Editing a minibinder against a Nisaea response regulator

The target is a response regulator from Nisaea, or possibly one domain of it.

Target sequence: MEQSQSNVHHRNDTVEQVILVVDDEPEICDYVETVAEEMGIAAVTSVTAKQFMQLYGTTRPAGIVMDIVMPDMDGIELVQWLGEQGHGIPVLLMSGYTPTYADSLVDIAKGCGVRISGRLTKPFAIDDLEAALTALVRPQVSDAQPGTGASDT

Starting binder: QTSYERDLEAYNMLLPEARDFLGKGGPDDFGEAALSKEIYKKFRPRHVRILAKHAFKVAKARAQ

Computed backbone of the complex, before any changes:
């Protein structure tokens, strides 16, 4: 009787969480994608800021994972561009850089109205990435520490 | 040993196996069926699953 409904074993009725990832290292993009998929989060990856901006226009992401250093665009420039979009999509920063540049980017994000949910320092463990992605996709992340753009120590 | 160093150790064990599996025309199910039991003695199954999937994708990308 419910043959058509009971025969649909993989219904996609739940809200699908999609994140966008931008990092010029394809293996990092794949790593983030693989971890996200294991958590039930779909990931769309890009290796240039230009590709990312094109994907942003056609995707309604729950969050963005962004490397702060890319060959084709300054991280500051991309953050300013995100602020101009005005959608309030939270951003997780990935960094291999010193705290000073990452701290400056967080300050600029605040000025542009871009919410930074957290920061991962490369290299990072699976567990740290999973925790960061969990925080990234929570709809009302008041548990994010607003002042923690601060690796203050 | 940091958590990252443990993840990297597992990945370095998995990547050659993924390459060998792909070279034999293996399907996209490299994970559980293809892995030696030794890796599960040392690493958590969830981490092995993630790292095996990643290693296989890397091996596929490099084969092209």
């Amino acid at each position: 009787m419910e043959q058509s409904q009971s025969n649909v074993h993989h219904r996609n009725d739940t809200v699908e969480q999609v994140i966008l990832v931008v990092d010029d290292e394809p293996e990092i993009c794949d790593y983030v994608e693989t971890v996200a998929e294991e958590m039930g989060i779909a990931a769309v990856t890009s290796v240039t800021a230009k590709q990312f901006m094109q994907l942003y226009g056609t995707t309604r992401p729950a969050g963005i994972v962004m490397d702060i250093v890319m060959p084709d665009m300054d991280g500051i420039e991309l953050v300013q561009w995100l602020g101009e979009q005005g959608h309030g999509i939270p951003v997780l920063l990935m960094s291999g850089y010193t705290p000073t540049y990452a701290d400056s980017l967080v300050d600029i994000a605040k000025g542009c109205g871009v919410r930074i949910s957290g920061r991962l320092t490369k290299p990072f463990a699976i567990d740290d990435l999973e925790a960061a992605l969990t925080a990234l996709v929570r709809p009302q992340v008041s548990d994010a520490q607003p002042g923690t753009g601060a690796s203050d120590t | 040993q940091t958590s990252y160093e443990r993840d990297l150790e597992a990945y370095n064990m998995l990547l050659p196996e993924a390459r060998d599996f792909l070279g034999k025309g293996g399907p996209d199910d490299f994970g559980e069926a293809a892995l030696s039991k030794e890796i599960y003695k040392k690493f958590r199954p969830r981490h092995v699953r993630i790292l095996a999937k990643h290693a296989f994708k890397v091996a596929k990308a490099r084969a092209q």

Every structure and effect described here comes from a computer prediction of the interface, not from measurement.

The first round makes the edit L51M in the binder's third helix, which, from what the model says, likely diminishes binding by a wide margin. L51 packs against target I126. Methionine keeps that contact and also reaches target Y31, so the contacts alone don't explain the loss. Perhaps the compact, branched leucine fits better than a flexible chain.

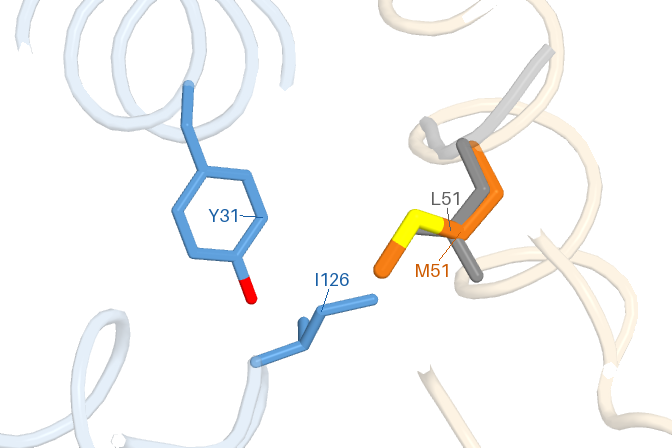
L51M beside target Y31 and I126, with the old side chain gray, the new one orange and target residues blue. In every panel, a dashed line is a polar contact in that particular model; some don't hold up in repeat predictions, and the text doesn't count them.

Should the neighboring edit I50T be adopted, the target is expected to be held far more weakly. I50 lies against target E38 and I126, and with threonine the model cannot place the binder reliably. Threonine is smaller and polar, so it probably gives up hydrophobic cover that I126 needs.

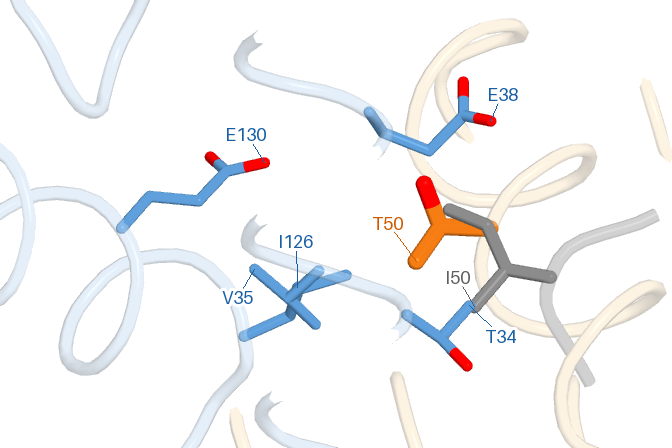
I50T with target T34, V35, E38, I126 and E130.

Next, R49P/R62A in the binder is predicted to weaken binding greatly. These third-helix arginines form salt bridges, R49 with target E38 and R62 with target E27, and the variant has no dependable docked position. Both charges are gone and proline may disrupt the helix, but the effects cannot be separated.

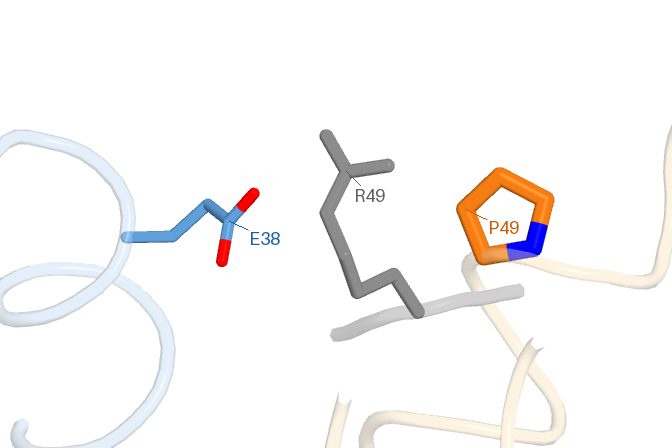
R49P near target E38, with the variant overlaid on the earlier design's pose.

Our model estimates that A10L, in the first helix, boosts binding. Neither residue makes steady contact with the target, so any benefit is presumably indirect, perhaps from better packing within the binder. A10L is kept, giving a new best design so far.

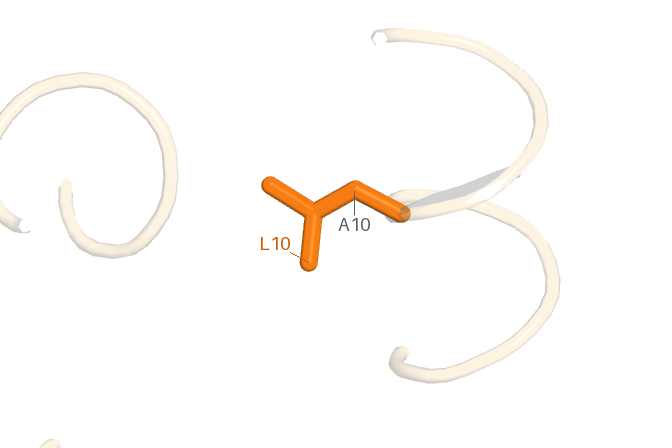
A10L, with no target residue close enough to draw.

Going by the model, L51W likely diminishes binding severely. Leucine rests on target I126, whereas the tryptophan variant's placement is uncertain. Together with methionine, this suggests a site particular about shape, where a longer or bulkier hydrophobic group is no substitute.

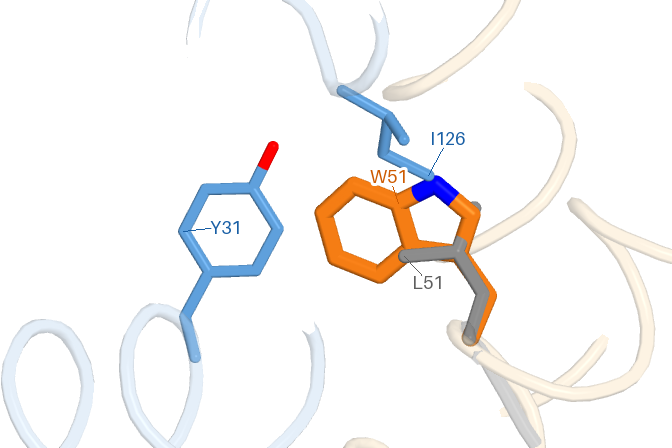
L51W with target Y31 and I126.

With R49E/K57R, the predicted hold on the target is much weaker. R49 pairs with target E38, while K57, further along the helix, forms a salt bridge with target D30 and a hydrogen bond with target T34. The model finds no convincing arrangement for the variant. Putting an acid opposite E38 is the obvious suspect, though K57R may contribute too.

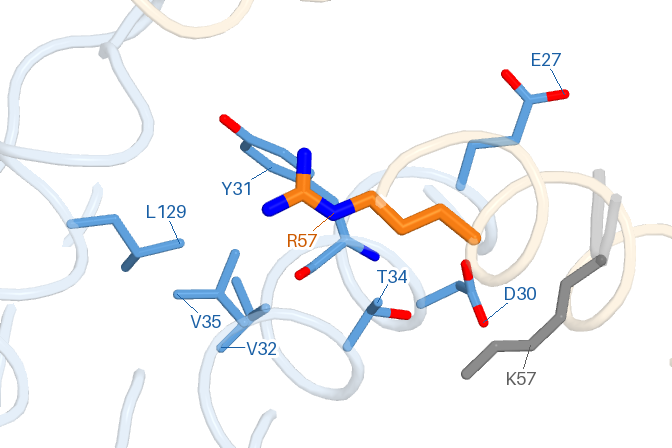
K57R overlaid on the earlier design's pose, with target E27, D30, Y31, V32, T34, V35 and L129.

H54K, in the binder's third helix, is predicted to weaken binding. The histidine sits against target E27, D30 and Y31 and hydrogen-bonds to D30; lysine retains only Y31. Binder I50 and L51 pick up target V35 and Y31 respectively, but binder K57 loses D30 and binder V58 loses E27. Despite the surrounding acids, a ring seems more useful here than a positive charge.

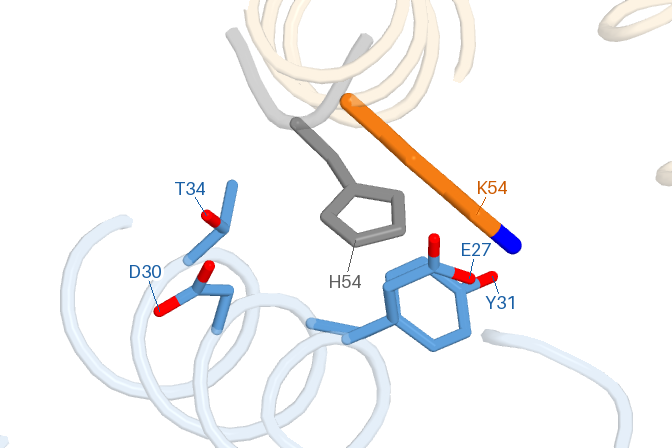
H54K with target E27, D30, Y31 and T34.

The model estimates that R49F sharply reduces binding. Phenylalanine cannot replace the salt bridge to target E38, and the binder's position becomes uncertain. Since this edit comes alone, it shows that R49 matters in its own right, probably through that charge pair.

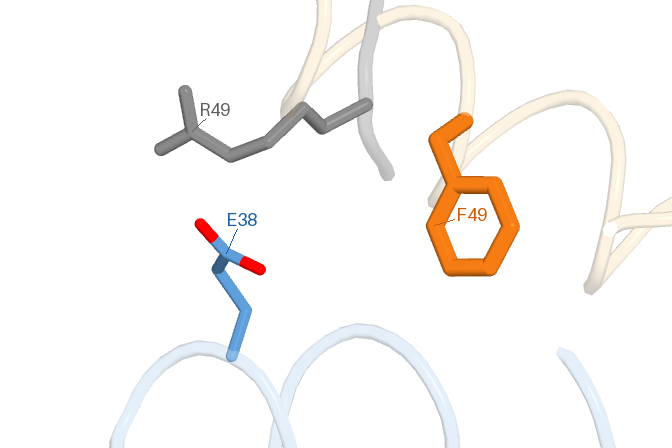
R49F near target E38, overlaid on the earlier design's pose.

From what the model says, R46H, early in the third helix, likely has little effect on binding. Arginine forms salt bridges with target D127 and E130. Histidine instead lies against target E38 and E130 and hydrogen-bonds to E130, apparently a fair exchange. The best design so far keeps R46.

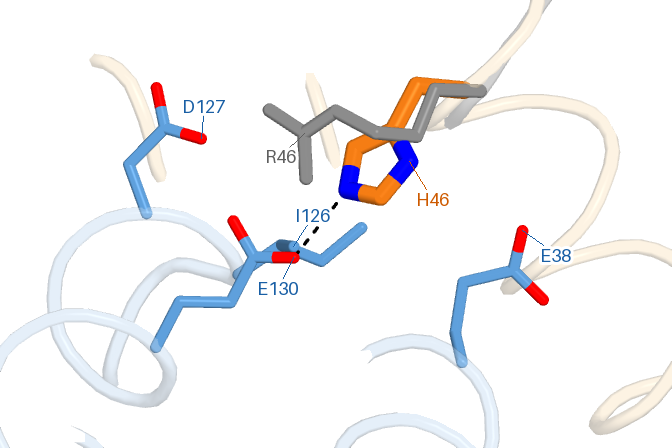
R46H with target E38, I126, D127 and E130.

Should H54R be adopted, the target is expected to be held far more weakly. Like lysine, arginine keeps only target Y31 from the histidine's contacts. Binder R49 gains packing against target E38, and binder I50 against target Y31 and T34. Further along, however, binder K57 loses its hydrogen bond to T34, and V58 and R62 both lose target E27. A long, charged side chain at 54 seems to unseat this end of the helix.

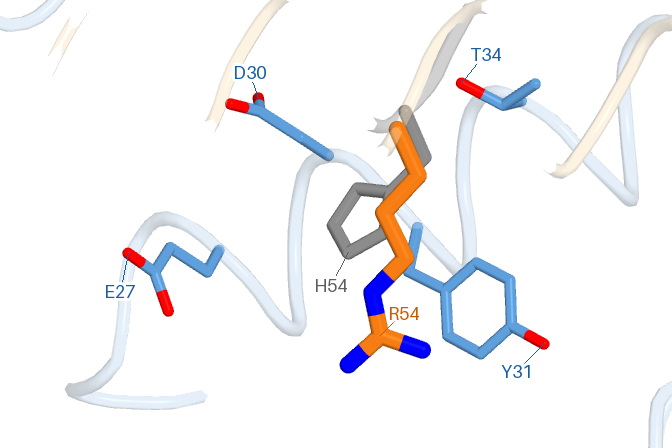
H54R with target E27, D30, Y31 and T34.

Y11F/H54Y in the binder is predicted to strengthen binding. Position 11, in the first helix, has no steady target contact either way. Y54 spreads across target D30, Y31 and T34 and hydrogen-bonds to the backbone of target E27, replacing the histidine's bond to D30. Binder K57 trades target D30 for a salt bridge with E33, and binder K53 comes away from T34. A larger ring with a polar tip plausibly suits this patch, but Y11F could share the credit. Both edits enter the best design so far.

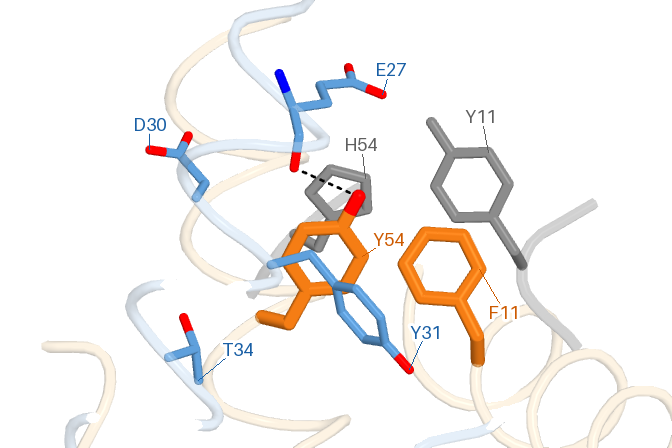
Y11F/H54Y, with target E27, D30, Y31 and T34.

Our model estimates that S3P, near the start of the first helix, diminishes binding. Serine and proline each only graze target A125, so the contacts offer no explanation. Proline might alter how the helix begins, shifting binder Y4 and D7, which do engage the target.

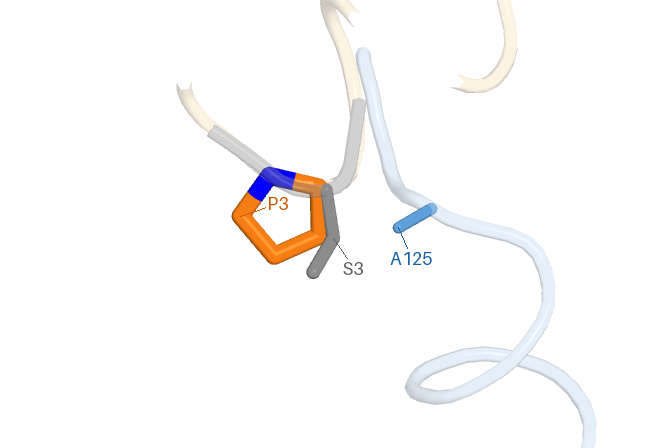
S3P beside target A125.

By the model's account, D7Q/R49I likely diminishes binding a great deal. D7, in the first helix, lies against target A125 and I126 and hydrogen-bonds to the I126 backbone, while R49 pairs with target E38. The variant has no reliable placement. Glutamine may be too long for that backbone bond, but losing R49 could be enough by itself.

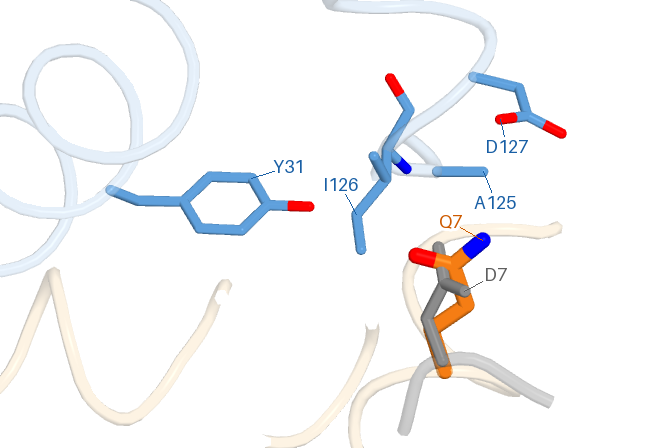
D7Q overlaid on the earlier design's pose, with target Y31, A125, I126 and D127.

If E32D is made in the second helix, the predicted grip on the target is far weaker. E32 has no steady target contact, yet shortening it by one carbon leaves the model unsure where the binder sits. Aspartate is a poorer helix former than glutamate, so the cause may lie in the binder's own fold.

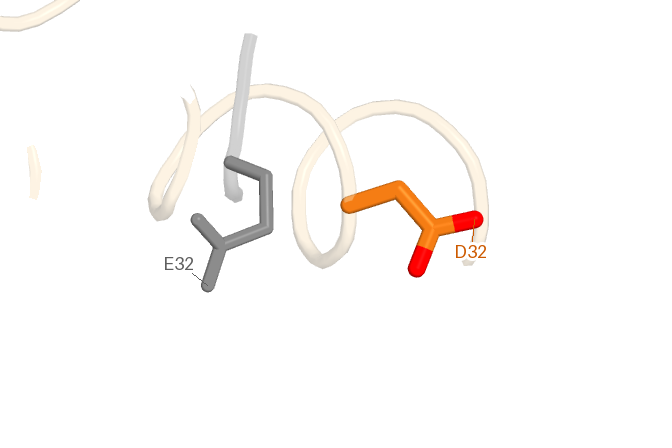
E32D overlaid on the earlier design's pose, with no target residue close enough to draw.

R62Y, near the binder's C-terminus, is predicted to weaken binding greatly. Tyrosine cannot form the arginine's salt bridge with target E27, and no well-defined complex emerges. This fits the result for R49P/R62A and suggests that the charge pair anchors the end of the third helix.

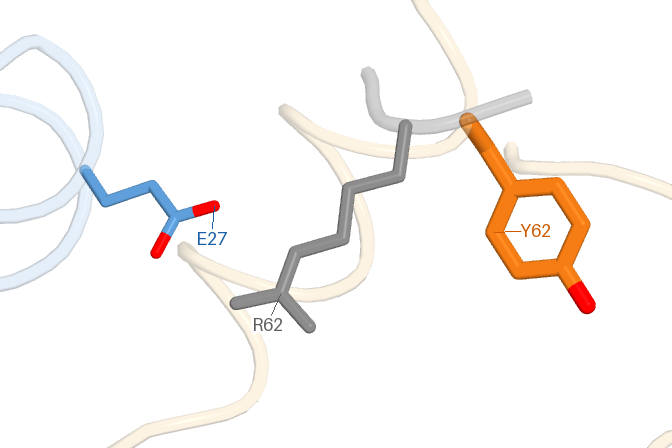
R62Y near target E27, overlaid on the earlier design's pose.

The model estimates that D7S/R46T cuts binding heavily. D7 normally bonds to the backbone of target I126 and R46 pairs with target E130; with both changed, the docking is uncertain. The shorter side chains may not reach those partners, though neither edit is tested alone.

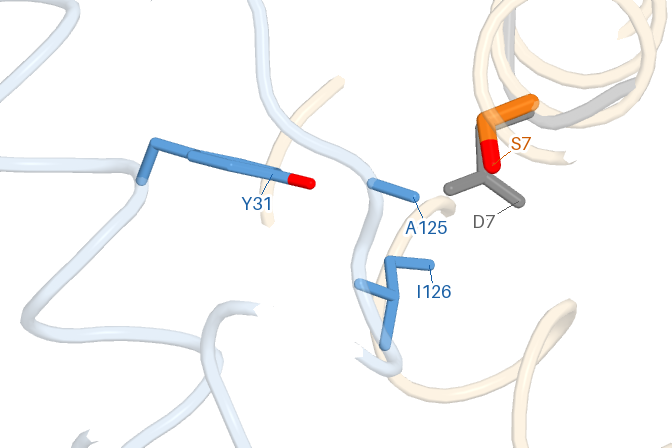
D7S overlaid on the earlier design's pose, with target Y31, A125 and I126.

From what the model says, G31V, in the second helix, likely enhances binding. Neither glycine nor valine touches the target consistently. Replacing a flexible glycine may stiffen the helix or fill space within the binder, although the contacts cannot confirm this. G31V joins the best design so far.

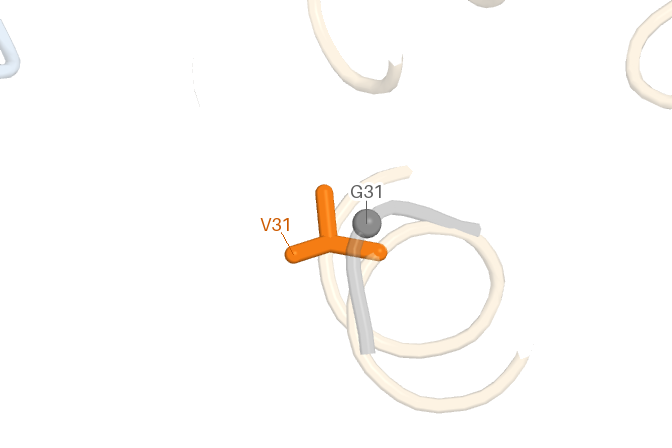
G31V, with no target residue close enough to draw.

Should R46F/K53R be adopted, the target is expected to be held much more weakly. F46 packs against target E38, M39, I126 and E130 but gives up the salt bridge to E130. R53, midway along the same helix, keeps the lysine's contact with target T34 but not its salt bridge to E38. Binder I50 gains target V35, while binder K57 loses its salt bridge to target E37. The added packing apparently cannot make up for the lost polar contacts, and either edit could be responsible.

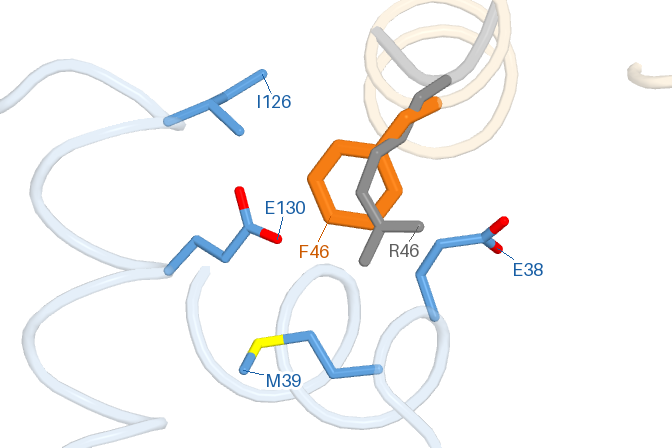
R46F with target E38, M39, I126 and E130.

R49D in the binder is predicted to weaken binding drastically. Where arginine packs and pairs with target E38, aspartate puts a negative charge close to that glutamate. Repulsion probably compounds the loss of the salt bridge, which every replacement tried at 49 removes.

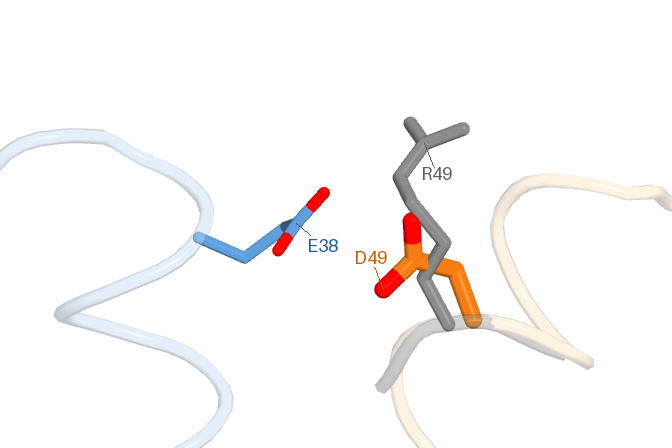
R49D beside target E38.

The best design overall carries A10L/Y11F/G31V/H54Y. Its predicted binding is far better than that of the starting design, and the model is confident of its interface.

Final binder: QTSYERDLELFNMLLPEARDFLGKGGPDDFVEAALSKEIYKKFRPRHVRILAKYAFKVAKARAQ

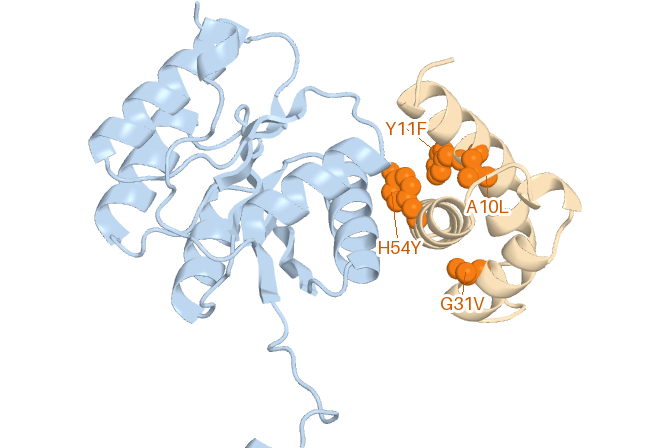
The final complex, with the target pale blue, the binder pale orange and the side chains that differ from the start as orange spheres.

Against this target, the predictions favor a helix that lays positive side chains along an acidic surface. Binder R49 and K53 pair with target E38, K57 with E33 and E37, R62 with E27, R46 with E130, and the loop residue R44 with D127. The evidence is clearest for the arginines at 49 and 62, whereas 46 also accepts a hydrogen-bonding histidine.

Among those charges, the predictions favor closely fitting hydrophobic residues, isoleucine at 50 and leucine at 51, against target I126. Binder H47 also covers I126 and hydrogen-bonds to target D127, and binder V58 rests on target E27. Position 54 does best with a ring that can hydrogen-bond, with tyrosine, introduced alongside Y11F, in the best design. From the first helix, Y4 lies against target P123 and A125, and D7 bonds to the I126 backbone. Both seem worth keeping, though Y4 is never varied and D7 only together with other edits.

The predictions argue against acidic or uncharged residues at 49, tyrosine at 62, threonine at 50, methionine or tryptophan at 51, lysine or arginine at 54, and proline at 3. They also reward attention to the binder's own structure: L10 and V31 improve predicted binding and D32 badly harms it, although none of these positions shows a steady contact with the target.